User: What is the target, and where is its site?

Advisor: It is a DUF1330 domain-containing protein from Pseudomonadota. The site spans two helical stretches, adjoining loops and neighboring strands.

User: The target sequence is: MTQPAASSHAVIVMYDAPAELDAWMHGDHYREVLATPGVTGVRRYEVLDGPQACRKYLAVIETDDLDATLAWRDSEAGARSQQDANQRGVANRLGLTCRRIY

The starting nanobody, numbered sequentially along its chain, is: QVQLQESGGGLVQPGGSLRLSCAASGRTFSDDSMSWFRQAPGKEREFVAVAYGSSGSTFYADSVQGRFTVSRDDAKNTVYLQMNSLKPEDTAVYYCAIIFVTYDGRPDAYWGQGTQVTVSS

Folding the sequences together gives this model.
């Protein structure tokens, strides 16, 4: 296979946010996400086209230890992270947990 | 140049306590996450705890939750690990790591040389 050393799983989050959050999102927030056990990368996309009710953004959080990453998400630390993001304007989250098949 | 120096390891009886320190130098790390890992003989290095930079949140491996406390003193560029109720299974070399993000968005880390913790029955 020609893929780089890719993670076995991903947590995908679609959401809305004001553009003013970009600096915080790409700085402080992603520094914390990337220090979370299992996480090997984060990619963030602006959604350019989709159904009328589509979320504006999509993030892919890559992980080699899905259980550890989800344990963080469901912990007090993850809850505080989500609450901080909500207070800053992140809304309408849709989350998926995925296994890599290619 | 960034350097990390752990201290505070040693020999302790089961049920005892130790406090590890990791002093960082080279730049300010207040926005970076400071983590502890450990490696027992014949095992892979495993995550122990993290003190996140900007939020101040902490997170722990299940095996140490409730017994270990990570904290940081950003004025001293130092992270601590208070280890209580120590068990023989906690015997390992403990490493400090500072997790940062490269310009291309990937995680990377500075590592210390490690400090030995031995919990003998």
């Amino acid at each position: 296979m020609t893929q780089p050393a890719a993670s076995s799983h991903a947590v995908i989050v679609m959401y809305d946010a004001p553009a003013e959050l970009d600096a915080w999102m790409h700085g402080d927030h992603y520094r914390e996400v990337l220090a979370t056990p299992g996480v090997t990368g984060v990619r963030r996309y602006e959604v350019l086209d989709g159904p009328q009710a589509c979320r504006k953004y999509l993030a892919v959080i890559e992980t080699d230890d899905l259980d550890a990453t989800l344990a963080w998400r469901d912990s007090e630390a993850g809850a505080r992270s989500q609450q901080d993001a909500n207070q800053r304007g992140v809304a309408n989250r849709l989350g998926l947990t995925c296994r890599r098949i290619y | 140049q960034v350097q990390l120096q752990e201290s505070g390891g040693g020999l302790v009886q089961p049920g005892g306590s130790l406090r590890l320190s990791c002093a960082a130098s080279g730049r300010t790390f207040s926005d970076d996450s400071m983590s502890w890992f450990r490696q027992a003989p014949g095992k892979e290095r495993e995550f122990v705890a993290v003190a996140y930079g900007s939020s101040g949140s902490t997170f722990y491996a299940d095996s140490v939750q409730g017994r270990f406390t990570v904290s940081r003193d950003d004025a001293k560029n130092t992270v601590y690990l208070q280890m209580n109720s120590l068990k023989p299974e906690d015997t390992a070399v403990y490493y400090c790591a500072i997790i940062f993000v490269t310009y291309d968005g990937r995680p990377d880390a500075y590592w210390g040389q490690g400090t030995q913790v031995t919990v003998s029955s």

How should I read the results?

Advisor: All structures and binding changes here are computed predictions, not observations. Each variant is compared with the working design, the best so far, and every substitution is in the binder.

User: The starting nanobody has no reliable pose, so its CDR2 residues V50 and S54 have no known contacts. Is the V50I, S54R variant going to bind worse?

Advisor: No, it is predicted to bind far better and becomes the working design. I50 rests against target A35, and R54 forms a salt bridge with target D28, despite the like charge of target R31 nearby. Added nonpolar bulk and charge pairing could both contribute.

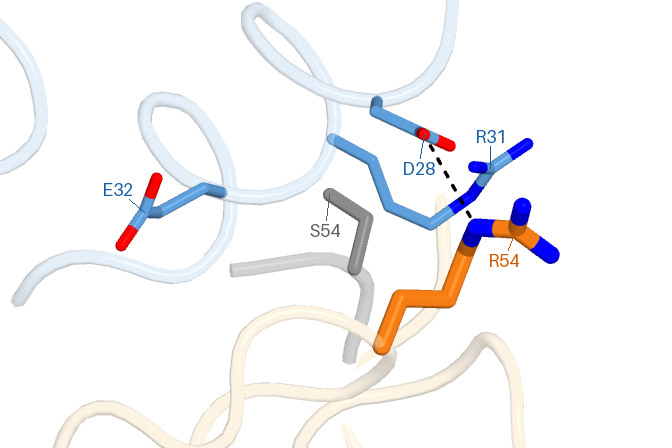
S54R near target D28, R31 and E32, with the old side chain gray, the new one orange and target residues blue. These views use one predicted model apiece and draw its polar contacts as dashes; the text goes by what most predictions agree on, which may be fewer bonds.

User: Besides that R54 bridge, CDR3 has V101 against target R31 and L34, and P107 against target L34 and T40. Is combining R54S, V101T and P107L likely to strengthen binding?

Advisor: No, it probably weakens it greatly, and no dependable pose remains. Lost charge, added polarity or the missing proline ring could each be responsible.

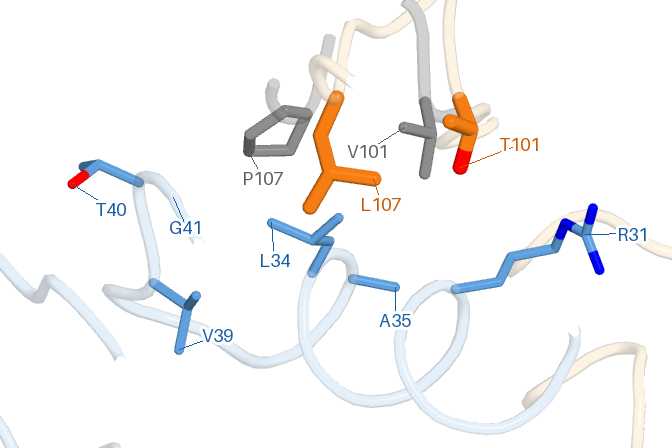
P107L and V101T near target R31, L34 and T40.

User: In CDR2, F59 nestles against target P37, A71, W72 and S75, while I99 in CDR3 touches target A35. Would you expect F59H with I99M to help engagement?

Advisor: No, it should hinder engagement severely, with no settled pose. Histidine may be too polar for that largely nonpolar patch, though methionine could be the cause.

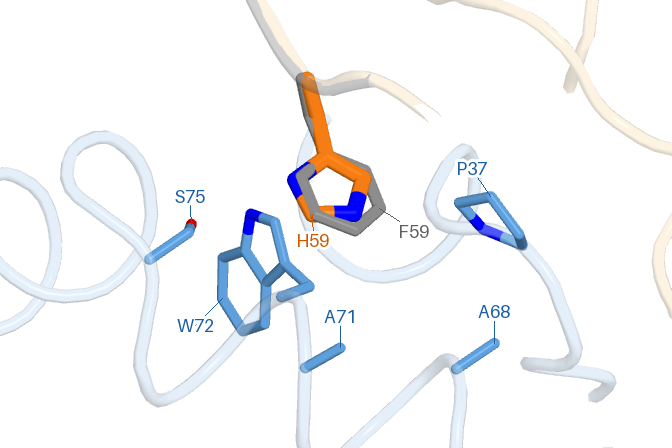
F59H near target P37, A71, W72 and S75.

User: After I99M alone, changing that contact with target A35, does the binder attach better?

Advisor: No, it is predicted to attach far less well, and the model cannot place it confidently. Branched isoleucine may fit the small alanine more snugly than long, flexible methionine.

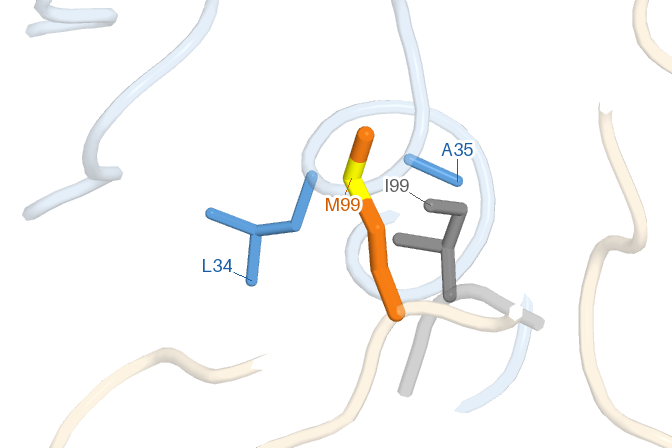
I99M near target L34 and A35.

User: Would F59I with P107L, changing the contacts around target W72 and L34, bind less well than the working design?

Advisor: Yes, far less well in the prediction, with no trustworthy pose. Both stay hydrophobic, which suggests that shape or loop rigidity matters at one position or both.

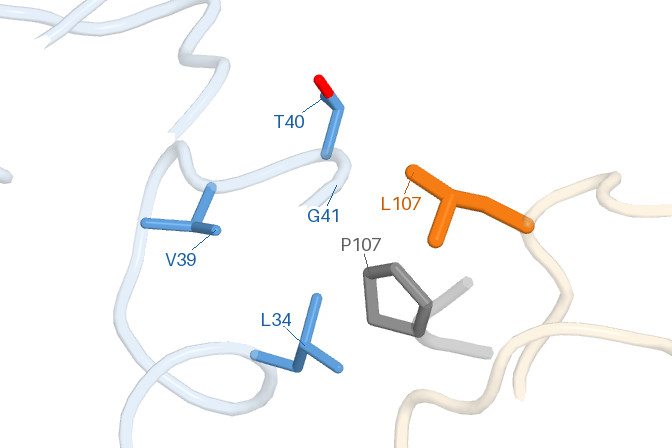
P107L near target L34, V39, T40 and G41.

User: S33 in CDR1 grazes target A35. S57 in CDR2 touches target A77 and hydrogen-bonds to target R80. Is the S33R, S57P variant going to bind worse?

Advisor: Yes, it is predicted to be much worse, with its placement uncertain. Arginine may crowd the interface, while proline removes a hydroxyl and constrains the backbone.

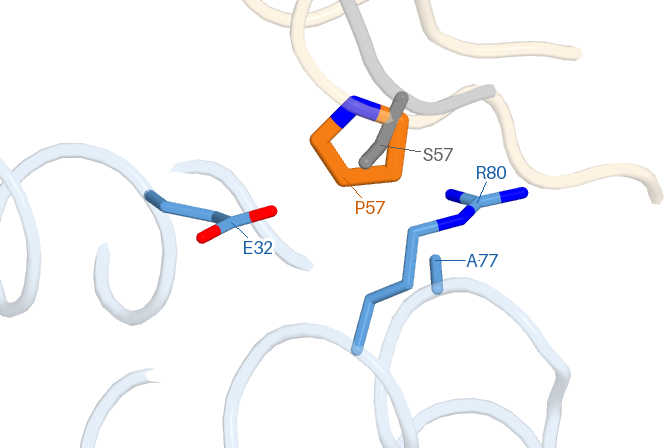
S57P near target E32, A77 and R80.

User: Binder R54, S57 and F59 reach target D28, R80 and the W72 patch respectively. Are R54F, S57G and F59L together likely to strengthen binding?

Advisor: No, they probably weaken it sharply, leaving no clear pose. A charge, a hydroxyl and the ring at 59 go at once, so their effects cannot be separated.

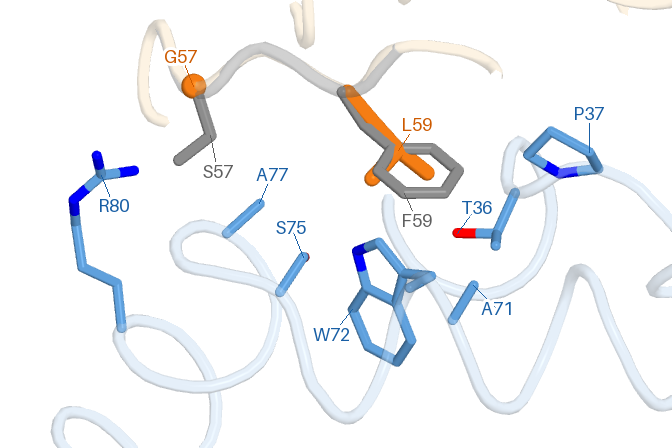
F59L and S57G near target P37, W72, A77 and R80.

User: Would you expect R54S alone, replacing the partner of target D28, to help engagement?

Advisor: No, it should hinder it greatly, and the pose becomes unreliable. This working design seems to depend on the arginine, plausibly for its salt bridge.

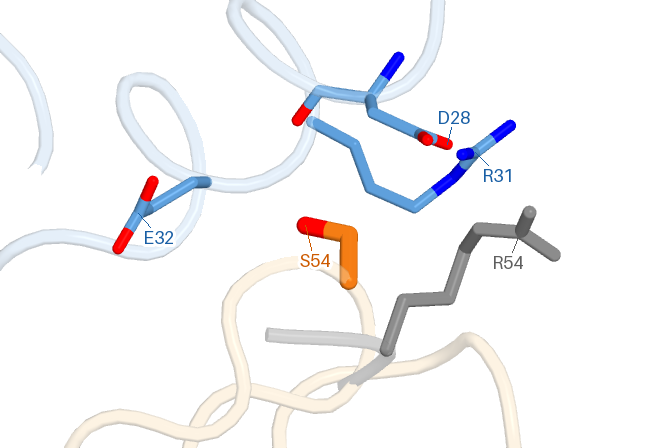
R54S near target D28, R31 and E32.

User: S55 in CDR2 brushes target E32, and G105 in CDR3 brushes target L34. After S55I and G105D, does the binder attach better?

Advisor: No, it is modelled as attaching much less well, without a firm pose. Such light contacts explain little, though larger side chains may not fit.

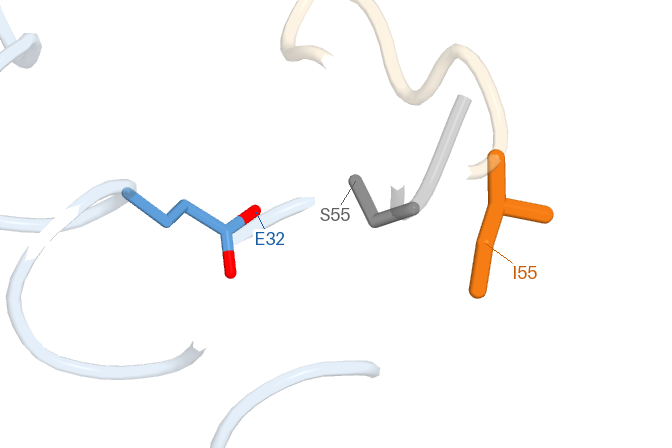
S55I near target E32.

User: Would S57D with F59V, changing the residues against target R80 and the W72 patch, bind less well?

Advisor: Yes, the model expects a large loss and finds no convincing pose. Aspartate could in principle pair with target R80, but valine probably covers much less of the patch.

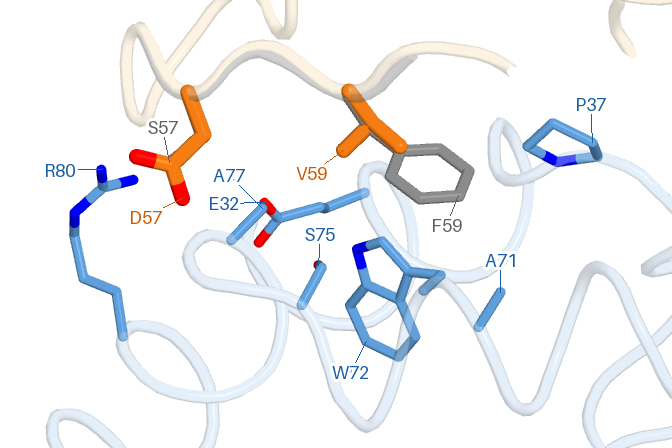
F59V and S57D near target P37, W72, A77 and R80.

User: Y52 in CDR2 lies against target E32, A35 and W72 and hydrogen-bonds to target T36 and W72. Is Y52F with G105D, beside target L34, going to bind worse?

Advisor: Yes, far worse by prediction, with no reliable placement. Both variants containing G105D fare badly, which casts suspicion on it without isolating it.

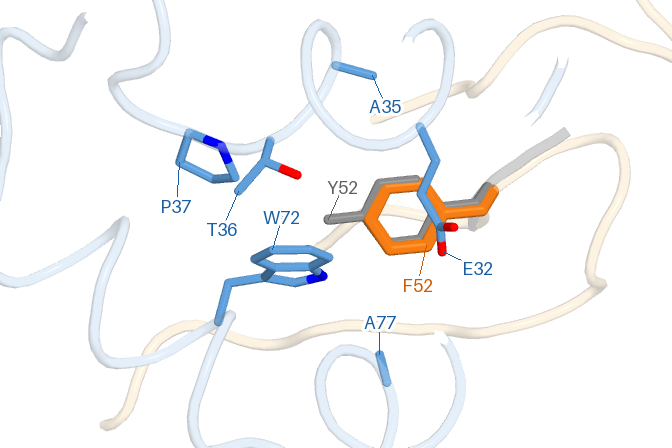
Y52F near target E32, A35, T36 and W72.

User: Y52 has those same contacts, R54 pairs with target D28, and D104 in CDR3 has no lasting contact. Is combining Y52F, R54S and D104E likely to strengthen binding?

Advisor: Yes, likely, and this becomes the working design. F52 sits against target E32, A35, T36 and W72 without the hydrogen bonds, and S54 touches target D28. E104 has no lasting contact either, and binder S57 loses its bond to target R80. The contacts do not explain the gain. Since R54S alone is strongly unfavorable, its effect apparently depends on the accompanying substitutions.

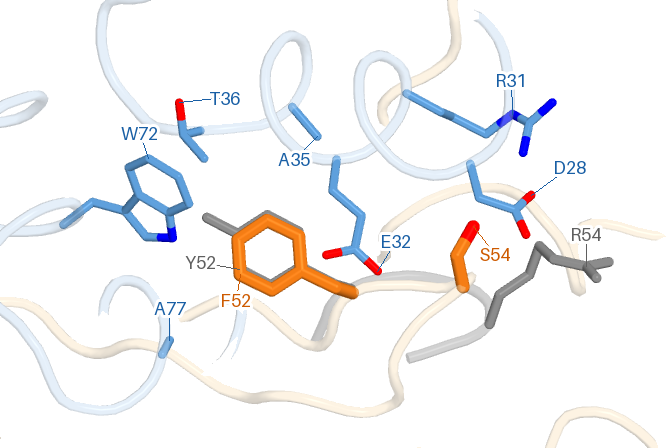
Y52F and R54S near target D28, E32, T36 and W72.

User: F52 and F59 now both touch target W72. Would you expect F52L with F59M to help engagement?

Advisor: No, it should hinder it badly, and no pose is secure. Flat rings probably suit this surface better than aliphatic chains, at one position at least.

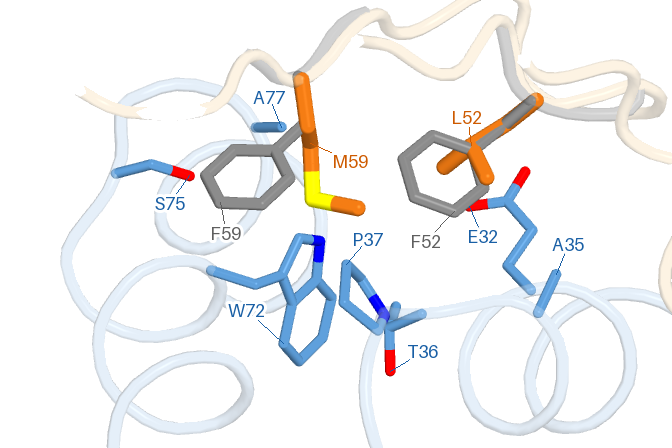
F59M and F52L near target A35, T36, P37 and W72.

User: R106 in CDR3 bonds to the backbone of target T40 and forms a salt bridge with target E62, near target R43. F59 and P107 still touch target W72 and L34 respectively. After F59H, R106D and P107L, does the binder attach better?

Advisor: No, it is expected to attach far less well, with no well-defined pose. Aspartate could repel target E62, but the other two substitutions also appear in earlier unfavorable variants.

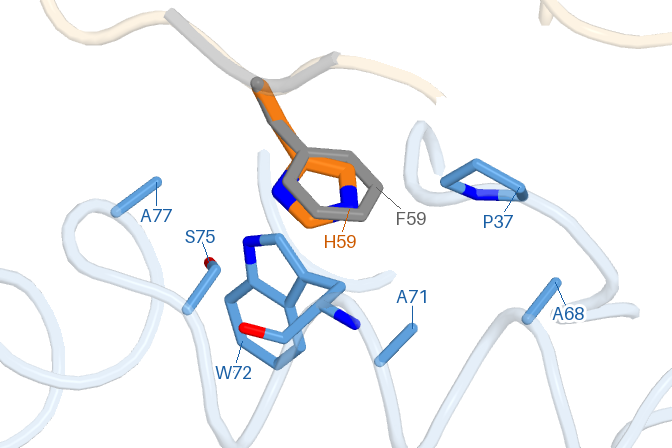
F59H near target P37, A71, W72 and S75.

User: Would F59Y alone, at the patch of target P37, A71, W72 and S75, bind less well?

Advisor: Yes, much less well in the model, which cannot settle on a pose. Only a hydroxyl is added, so the patch may lack room or a partner for it.

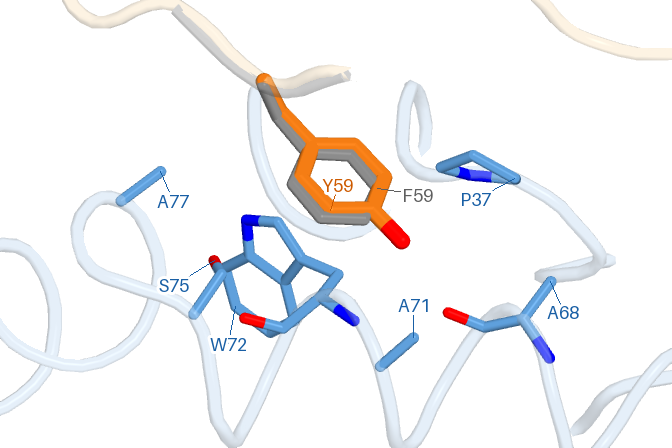
F59Y near target P37, A71, W72 and S75.

User: V101 touches target R31 and L34. Is the V101A variant going to bind worse?

Advisor: No, it is predicted to bind better and becomes the working design. A101 keeps only the contact with target R31. Binder S57 regains its bond to target R80, the E104 backbone bonds to target R43, and G105 pairs backbone to backbone with target V42. The smaller side chain may let CDR3 settle against that strand.

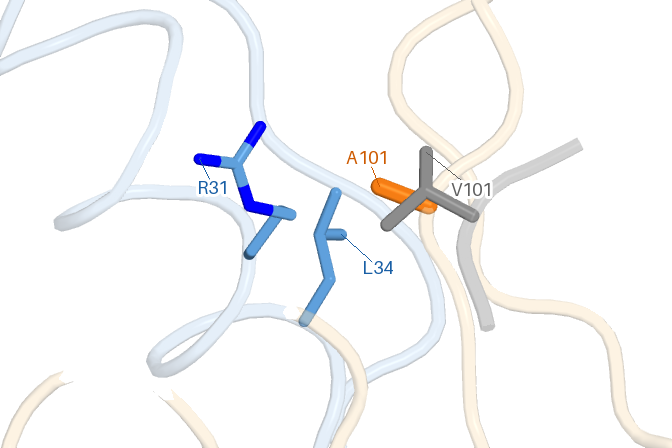
V101A near target R31 and L34.

User: S57 touches target A77 and bonds to target R80. Is S57R likely to strengthen binding?

Advisor: No, it probably weakens it greatly, leaving the pose uncertain. Arginine may be too bulky here, and it brings a positive charge toward target R80.

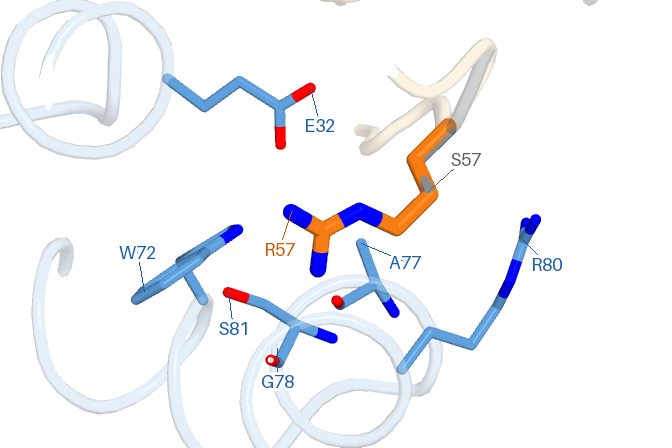
S57R near target W72, A77 and R80.

User: Binder D31 in CDR1 touches target R31, while S57 and F59 still meet target R80 and the W72 patch. Would you expect D31N, S57F and F59T to help engagement?

Advisor: No, they should hinder it severely, with no credible pose. Lost charge, crowding at 57 and the missing ring at 59 are all plausible causes.

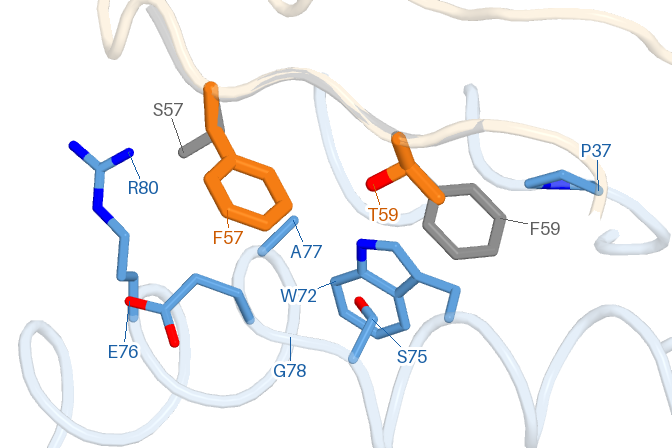
F59T and S57F near target P37, W72, A77 and R80.

User: Which design is best overall?

Advisor: The one carrying V50I, Y52F, V101A and D104E, with position 54 back to serine. It has a confident modelled interface and is predicted to bind far better than the start.

Its sequence is: QVQLQESGGGLVQPGGSLRLSCAASGRTFSDDSMSWFRQAPGKEREFVAIAFGSSGSTFYADSVQGRFTVSRDDAKNTVYLQMNSLKPEDTAVYYCAIIFATYEGRPDAYWGQGTQVTVSS

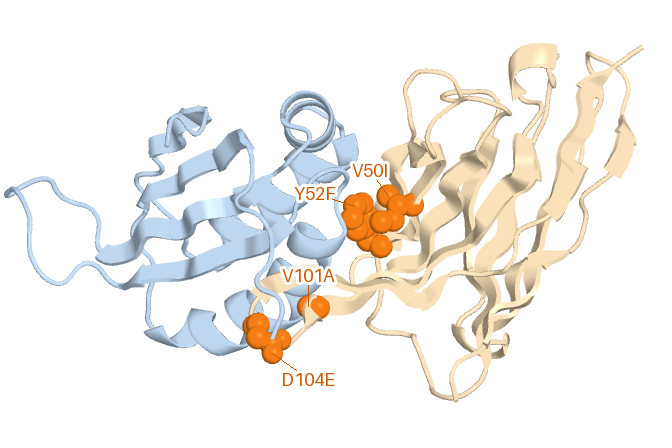
The final complex, with the target pale blue, the binder pale orange and side chains that differ from the start as orange spheres.

User: What does this target want from a binder?

Advisor: The predictions favor a closely fitted nonpolar center. Binder I50 and I99 cover target A35, framework F47 meets target P37, and F52 and F59 lie against target W72. Phenylalanine at 59 and isoleucine at 99 have direct support from single substitutions.

Around that center, they favor small polar residues: binder S54, S55 and S57 hydrogen-bond to target D28, E32 and R80 respectively, although serine at 54 depends on context. In CDR3, the favored arrangement has a small A101, the backbones of E104 and G105 bonding to the strand at target V42 and R43, R106 pairing with target E62, and P107 against target L34 and T40.

The clearest things to avoid are tyrosine at 59, methionine at 99 and arginine at 57. Replacing binder G105, R106 or P107 also looks risky, but that evidence comes only from combined substitutions.